# Reshaping a nanobody's interface with an ABM domain

The target was an ABM domain-containing protein from Gammaproteobacteria, possibly a single domain of the full protein. The binder was a nanobody of 122 residues.

Target sequence: MSNKAVTHIGTLYAKPEHVDNLIQSFEGLKQAAGYISHECFRDLEDSNKLTLVEQWESKRDHENFVNAFSEEVMEQWLGMLSQEGEDSYYEKL

Starting nanobody: QVQLQESGGGLVQAGGSLRLSCAASGNLEGVINTGWYRQAPGKEREFVAGILFGVVELYADSVKGRFTISRDNAKNTVYLQMNSLKPEDTAVYYCAVHIFSSKRDGTETAYWGQGTQVTVSS

Backbone model:
Amino acid sequence: MSNKAVTHIGTLYAKPEHVDNLIQSFEGLKQAAGYISHECFRDLEDSNKLTLVEQWESKRDHENFVNAFSEEVMEQWLGMLSQEGEDSYYEKL
Amino acid sequence: QVQLQESGGGLVQAGGSLRLSCAASGNLEGVINTGWYRQAPGKEREFVAGILFGVVELYADSVKGRFTISRDNAKNTVYLQMNSLKPEDTAVYYCAVHIFSSKRDGTETAYWGQGTQVTVSS
């Protein structure tokens, strides 16, 4: 089984008072093993709706990063969100 | 190993101010969060303020506008300026540091201070 690079794309909905904080928090991705890059996009119709496009050396690297955080850190980060978002992994063609 | 020393707690009248300090020592490589938490008698510990990923200042709704977190990186010290204090702010305040290992099998580890009592009288 190969560890192929993947693209992770997620939609995040920020509380209005936290949207800038949420954008800044994506700097935390740079600390992860297997992180390659990311781009963040703001929805033109809902300024609190963000799409984050991430490149990872493998799907497992992204899963390990997300699962490694303590409850306290995750609660702080999730507290910036107004609702549950969605995400998927993709292969770049 | 990380050690945290809190100071600055005490008794204050409602409307008053206090400044808490948390001095960190030891190996601070990999810090992703420094924050203040509090626990009142008979209640669960709750988040007060934090600096997430070194850049994002976050506050619990109950303290927003009254409390300010800041830090002095040269001294490895984090501060909590508490203004317009209310009796509801009475609690033991804890400083915490969360360290993340960048290794692929690493995990996050939390280090906690001993706590400092803040008592706000009406």

All structures and effects described here came from computational modelling of the complex and its interface, not from measurement. Residues are numbered sequentially along each chain rather than by an antibody scheme.

The starting design lay across a largely helical surface. In CDR1, I32 and N33 rested on target V73. In CDR2, F53, V55 and V56 covered the target helix carrying Q24 and S25, while L52 and L58 reached target W77 and M80, respectively. The framework contributed a hydrogen bond from Y37 to target Q76 and a salt bridge from R45 to target E72. In CDR3, F100 lay against target F65, A68 and F69, R104 paired with target E57 and D61, and E108 hydrogen-bonded to target S70.

Each mutant was built on, and compared with, the best design so far, called the incumbent. All changes were made in the binder.

## CDR3 and the target surface from F65 to S70

The first mutant carried F100T, replacing the CDR3 ring that sat against target F65, A68 and F69. Computed binding went down. Threonine only grazed target A68, and binder E108 lost its backbone hydrogen bond to that residue. A short, polar side chain probably could not cover this hydrophobic patch.

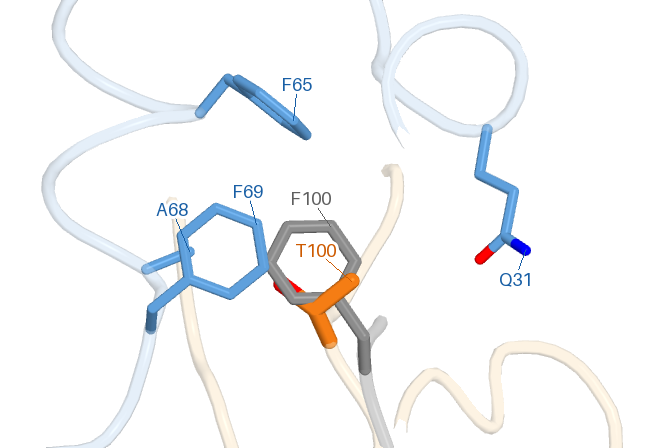
F100T beside target F65, A68 and F69, with the old side chain in gray, the new one in orange and target residues in blue. In every panel, a dashed line is a polar contact in that particular model; the description keeps to bonds found in a majority of the models.

Next came D105T and G106N in CDR3, where D105 had no lasting contact and G106 merely brushed target A68. The pair was predicted to improve binding and became the incumbent. N106 nestled against target A32, A33 and F65 and hydrogen-bonded to the A33 backbone, while T105 lightly touched target N64. Filling the space beside the glycine was a plausible cause, although the changes were not tested separately.

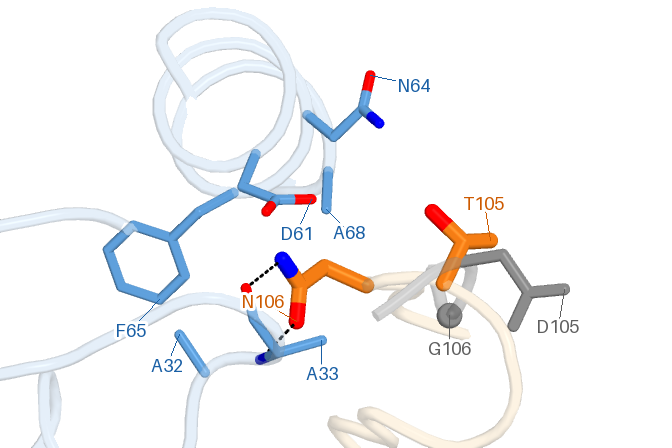
G106N and D105T near target A32, A33, N64 and F65, with the old binder laid onto the new pose.

K103R and E108R were then combined in the same loop. K103 had no stable partner, whereas E108 lay against target F69, S70 and V73 and hydrogen-bonded to both the side chain and backbone of S70. Predicted affinity was much lower. The pose shifted, and neither arginine held a contact. A carboxylate can accept hydrogen bonds from a serine hydroxyl and a backbone amide, so swapping it for a donor may have removed an anchor.

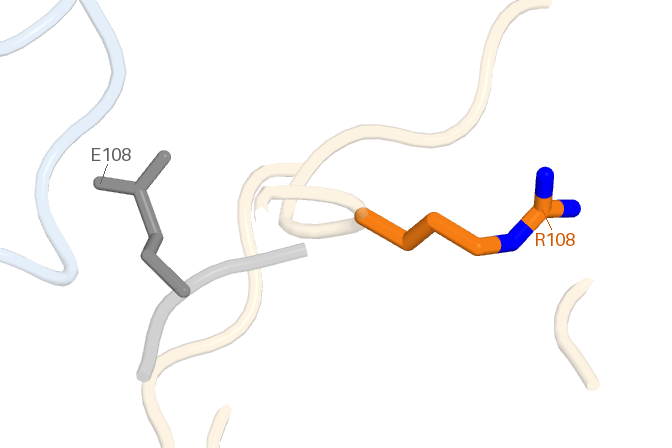
E108R, with the old binder laid onto the new pose and no target residue near enough to draw.

Another mutant paired R104T with E108R. In this incumbent, R104 had no persistent contact, while E108 held target S70. The mutant underperformed badly in silico. T104 found no partner, and R108 hydrogen-bonded to the backbone of target N67 and F69 instead. These new bonds apparently did not make up for those to S70.

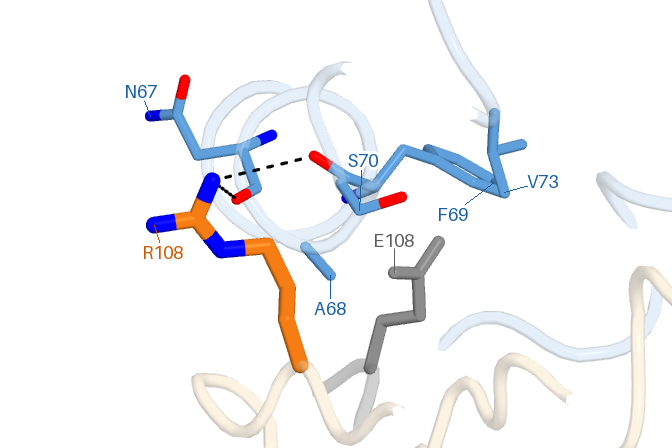
E108R among target N67, A68, F69 and S70.

V55R, at a CDR2 position resting on target Q24, was also tried with E108R at the S70 contact. The combination was predicted to impair binding severely. No reliable pose emerged, so its contacts could not be interpreted.

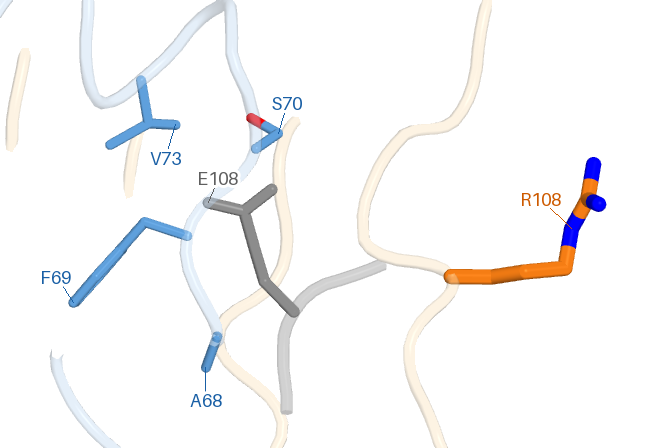
E108R near target F69, S70 and V73, with the mutant laid onto the earlier design's pose.

## CDR1 and its neighboring loops

N33D in CDR1 was combined with V55R. N33 touched target V73 and hydrogen-bonded to target Q76, and V55 touched target Q24. Computed binding was essentially unchanged, and the incumbent stayed. D33 preserved both interactions, as its similar shape would allow, and R55 hydrogen-bonded to Q24. This tolerance pointed to E108R as the likelier problem in the previous mutant.

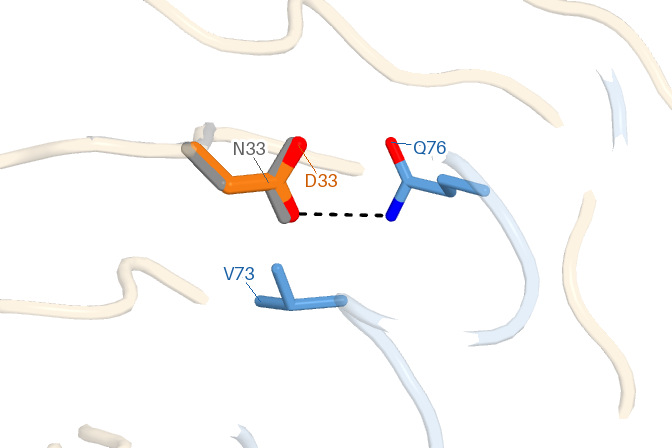
N33D beside target V73 and Q76.

N33D was next joined to E108R, altering the residues that hydrogen-bonded to target Q76 and S70. Predicted affinity fell steeply. The pose moved, D33 barely reached target V73, and R108 bonded to the backbone of target A68. The framework's hydrogen bond to target Q76 and salt bridge to target E72 also disappeared. E108R was never tested alone, but its poor showing with every partner strongly implicated it.

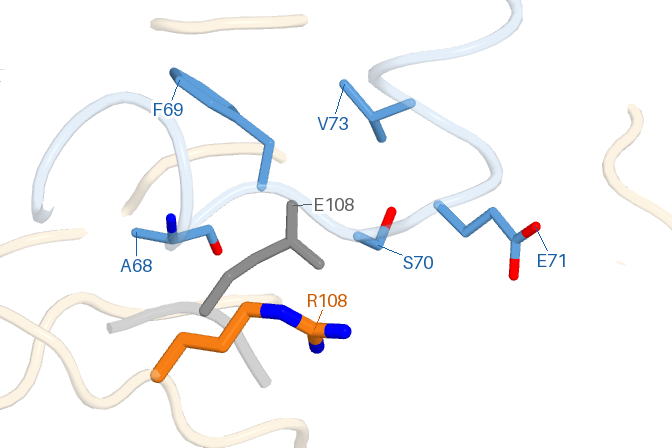
E108R near target A68, F69, S70 and V73.

V31T changed a CDR1 residue that had no regular contact with the target. The mutant performed about the same in silico and was not kept. Threonine made no lasting contact either, so its hydroxyl presumably had little to act on.

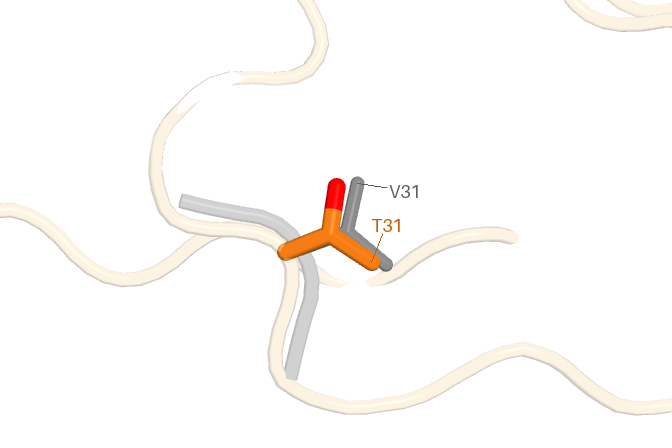
V31T, with no target residue close enough to be shown.

## The surface around target Q31 and F65

N106I replaced the CDR3 asparagine that lay against target A32, A33 and F65 and bonded to the A33 backbone. This change was predicted to boost binding and was carried forward. Isoleucine gave up the hydrogen bond but fitted against target A32, F65 and A68, and binder F53 regained contact with target G28 and F69. A site lined by alanines and a phenylalanine seemed to reward nonpolar bulk more than that bond.

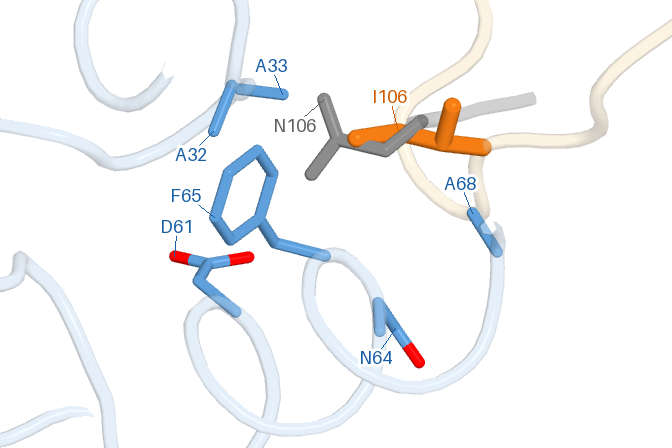
N106I among target A32, A33, F65 and A68.

V31W and I32V were introduced together in CDR1, where V31 now grazed target Q31 and I32 leaned on target F69. Computed binding dropped sharply. The tryptophan reached target G28 and Q31, but the shorter V32 lost its hold, and binder R45 and H98 lost polar contacts with target E72. Either the added bulk or the lost packing could have been responsible.

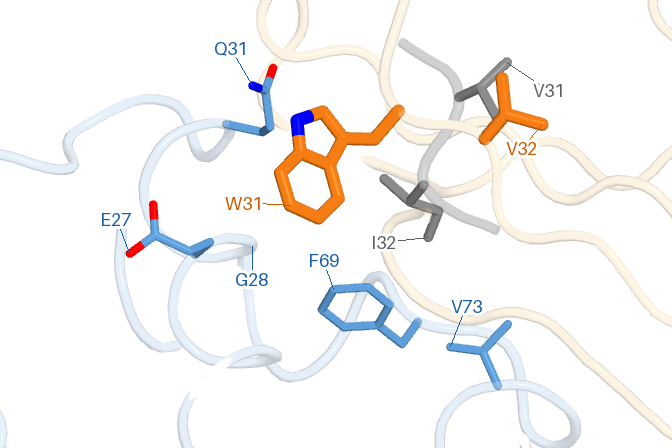
V31W and I32V near target G28, Q31 and F69.

F100R was combined with T105D, which restored the original aspartate. F100 covered target F65, A68 and F69, and T105 just touched target N64. Predicted affinity was far lower. R100 still lay on the same patch and added a hydrogen bond to the F65 backbone, while D105 had no steady partner. Placing a charge on a hydrophobic surface was probably costly, though the reversion may have contributed.

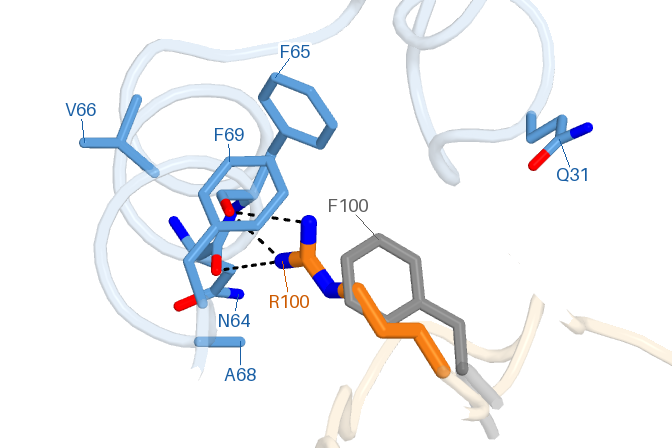
F100R against target F65, A68 and F69.

The next mutant carried G30N in CDR1 and V55R in CDR2. G30 skimmed target Q31, and V55 now touched target Q24 and E27. It outperformed the incumbent in silico and replaced it. N30 still only skimmed Q31, whereas R55 formed a salt bridge with E27. That charge pair was the most visible explanation, but V55R had brought no gain alongside N33D earlier, so G30N or the altered background may have mattered.

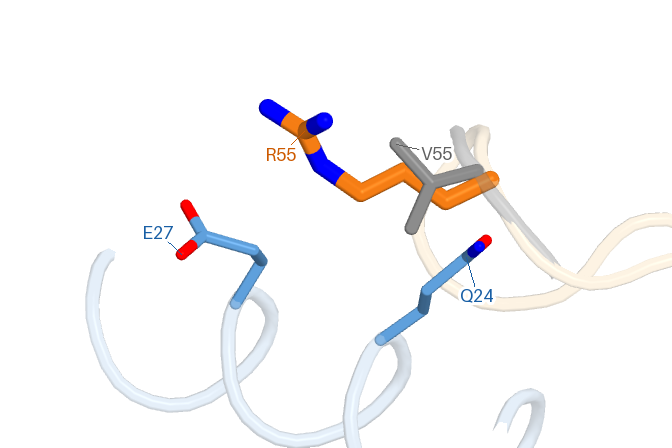
V55R beside target Q24 and E27.

## CDR3 revisited, from target D61 to S70

F100M put a flexible hydrophobic chain in place of the ring on target F65, A68 and F69. It was predicted to diminish binding. Methionine kept the phenylalanine contacts but lost A68, and new CDR3 contacts with target D61 and N64 did not compensate. Taken with threonine and arginine, this suggested that the patch preferred a broad aromatic face to hydrophobicity alone.

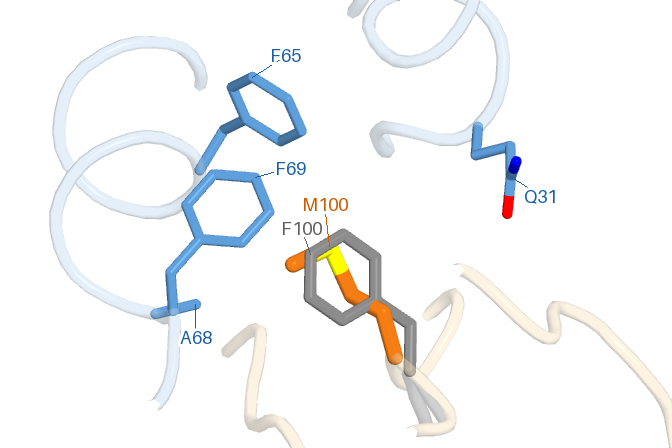
F100M beside target F65, A68 and F69.

L58Q and E108V altered opposite parts of the site. L58 in CDR2 rested on target Q76 and M80, and E108 hydrogen-bonded to target S70. Computed binding went down drastically, and the complex could not be modelled with confidence. Valine has no side-chain hydrogen-bond acceptor and glutamine is a more polar neighbor for methionine, so either change may have hurt.

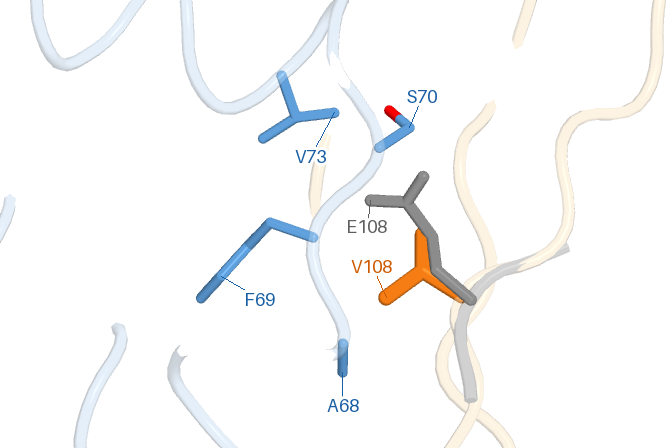
E108V near target F69, S70 and V73, with the mutant placed on the earlier design's pose.

R104G and I106T came next. R104 was again salt-bridged to target E57 and D61, and I106 sat against target A33, F65 and A68. Predicted affinity hardly moved, so the incumbent remained. G104 only brushed A33, but T106 kept F65 and hydrogen-bonded to the A33 backbone, while binder N30 and F100 gained contacts with target Q31. These gains may have offset the lost salt bridges, or the bridges may have been worth little.

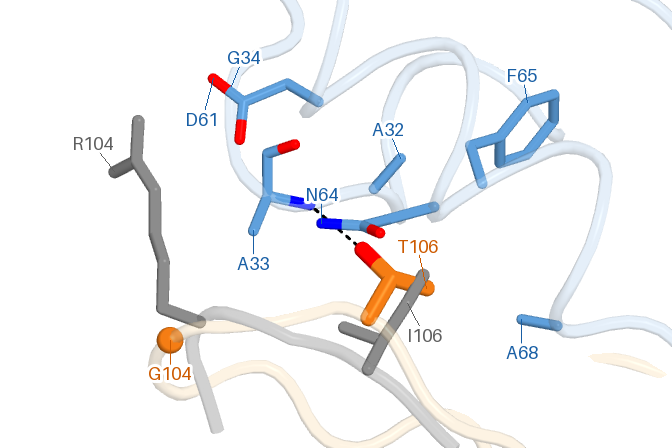
I106T and R104G near target A33, D61, F65 and A68.

## Around target F69, V73 and Q76

H98Y enlarged a CDR3 residue that rested on target V73. The mutant was predicted to impair binding greatly. Tyrosine added a contact with target S70 and a hydrogen bond to target E72, yet binder V31, R55 and R104 lost polar links to target Q31, E27 and E57, respectively. The larger ring may have nudged the binder away from those partners.

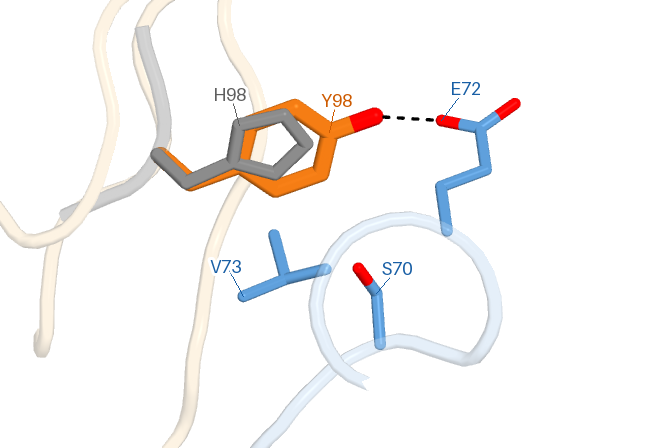
H98Y beside target S70, E72 and V73.

I32Y placed a ring at the CDR1 position touching target F69. It underperformed by a wide margin in silico. Y32 reached target F69 and V73 and hydrogen-bonded to the backbone of target S70, while binder E108 lost both its own bond to that backbone and its F69 contact. The tyrosine appeared to compete with the glutamate for the same spot.

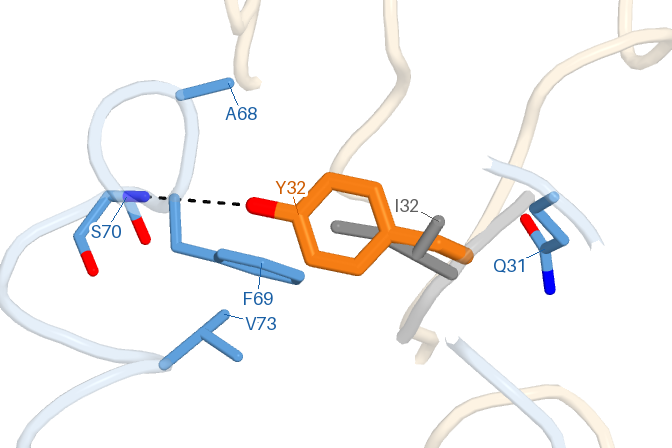
I32Y among target F69, S70 and V73.

N33D was paired with R104S. N33 touched target V73, and R104 formed salt bridges with target E57 and D61. Computed binding went down. D33 kept V73 and hydrogen-bonded to target Q76, but S104 scarcely touched target A33, and binder I106 lost contact with target F65. Since N33D had been tolerated with V55R, R104S was the likelier cause, perhaps because nothing offset the lost bridges this time.

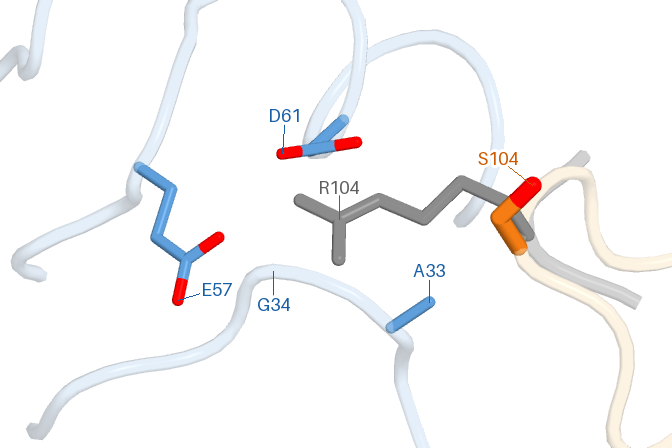
R104S near target A33, E57 and D61.

## What the predictions favor

The best design overall was the incumbent established by G30N and V55R. It also carried D105T and G106I, the latter reached by way of asparagine. It far outperformed the starting design in silico, with a confidently predicted interface.

Final nanobody: QVQLQESGGGLVQAGGSLRLSCAASGNLENVINTGWYRQAPGKEREFVAGILFGRVELYADSVKGRFTISRDNAKNTVYLQMNSLKPEDTAVYYCAVHIFSSKRTITETAYWGQGTQVTVSS

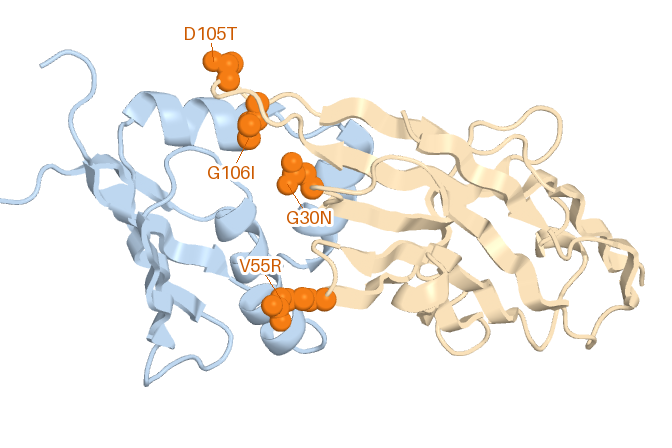
The final complex, with the target in pale blue, the binder in pale orange and side chains that differ from the start as orange spheres.

The predictions favor nonpolar coverage of target F65, A68 and F69, with phenylalanine at binder position 100 and isoleucine at 106. They also favor glutamate at 108, hydrogen-bonding to target S70. Every mutant that replaced it fared far worse, though each carried a second change.

At the edges, the models favor arginine at 55 facing target E27 and, less firmly, at 104 facing target E57 and D61. The rest of the modelled interface relies on hydrophobic CDR2 residues, notably L52, F53, V56 and L58, and on framework Y37 and R45 meeting target Q76 and E72, although these were not tested individually.

The predictions argue against shrinking or charging position 100, and against tyrosine at 32 or 98, where the original isoleucine and histidine did better. Above all, they discourage adding a hydrogen bond at the expense of the contacts already holding the binder in place.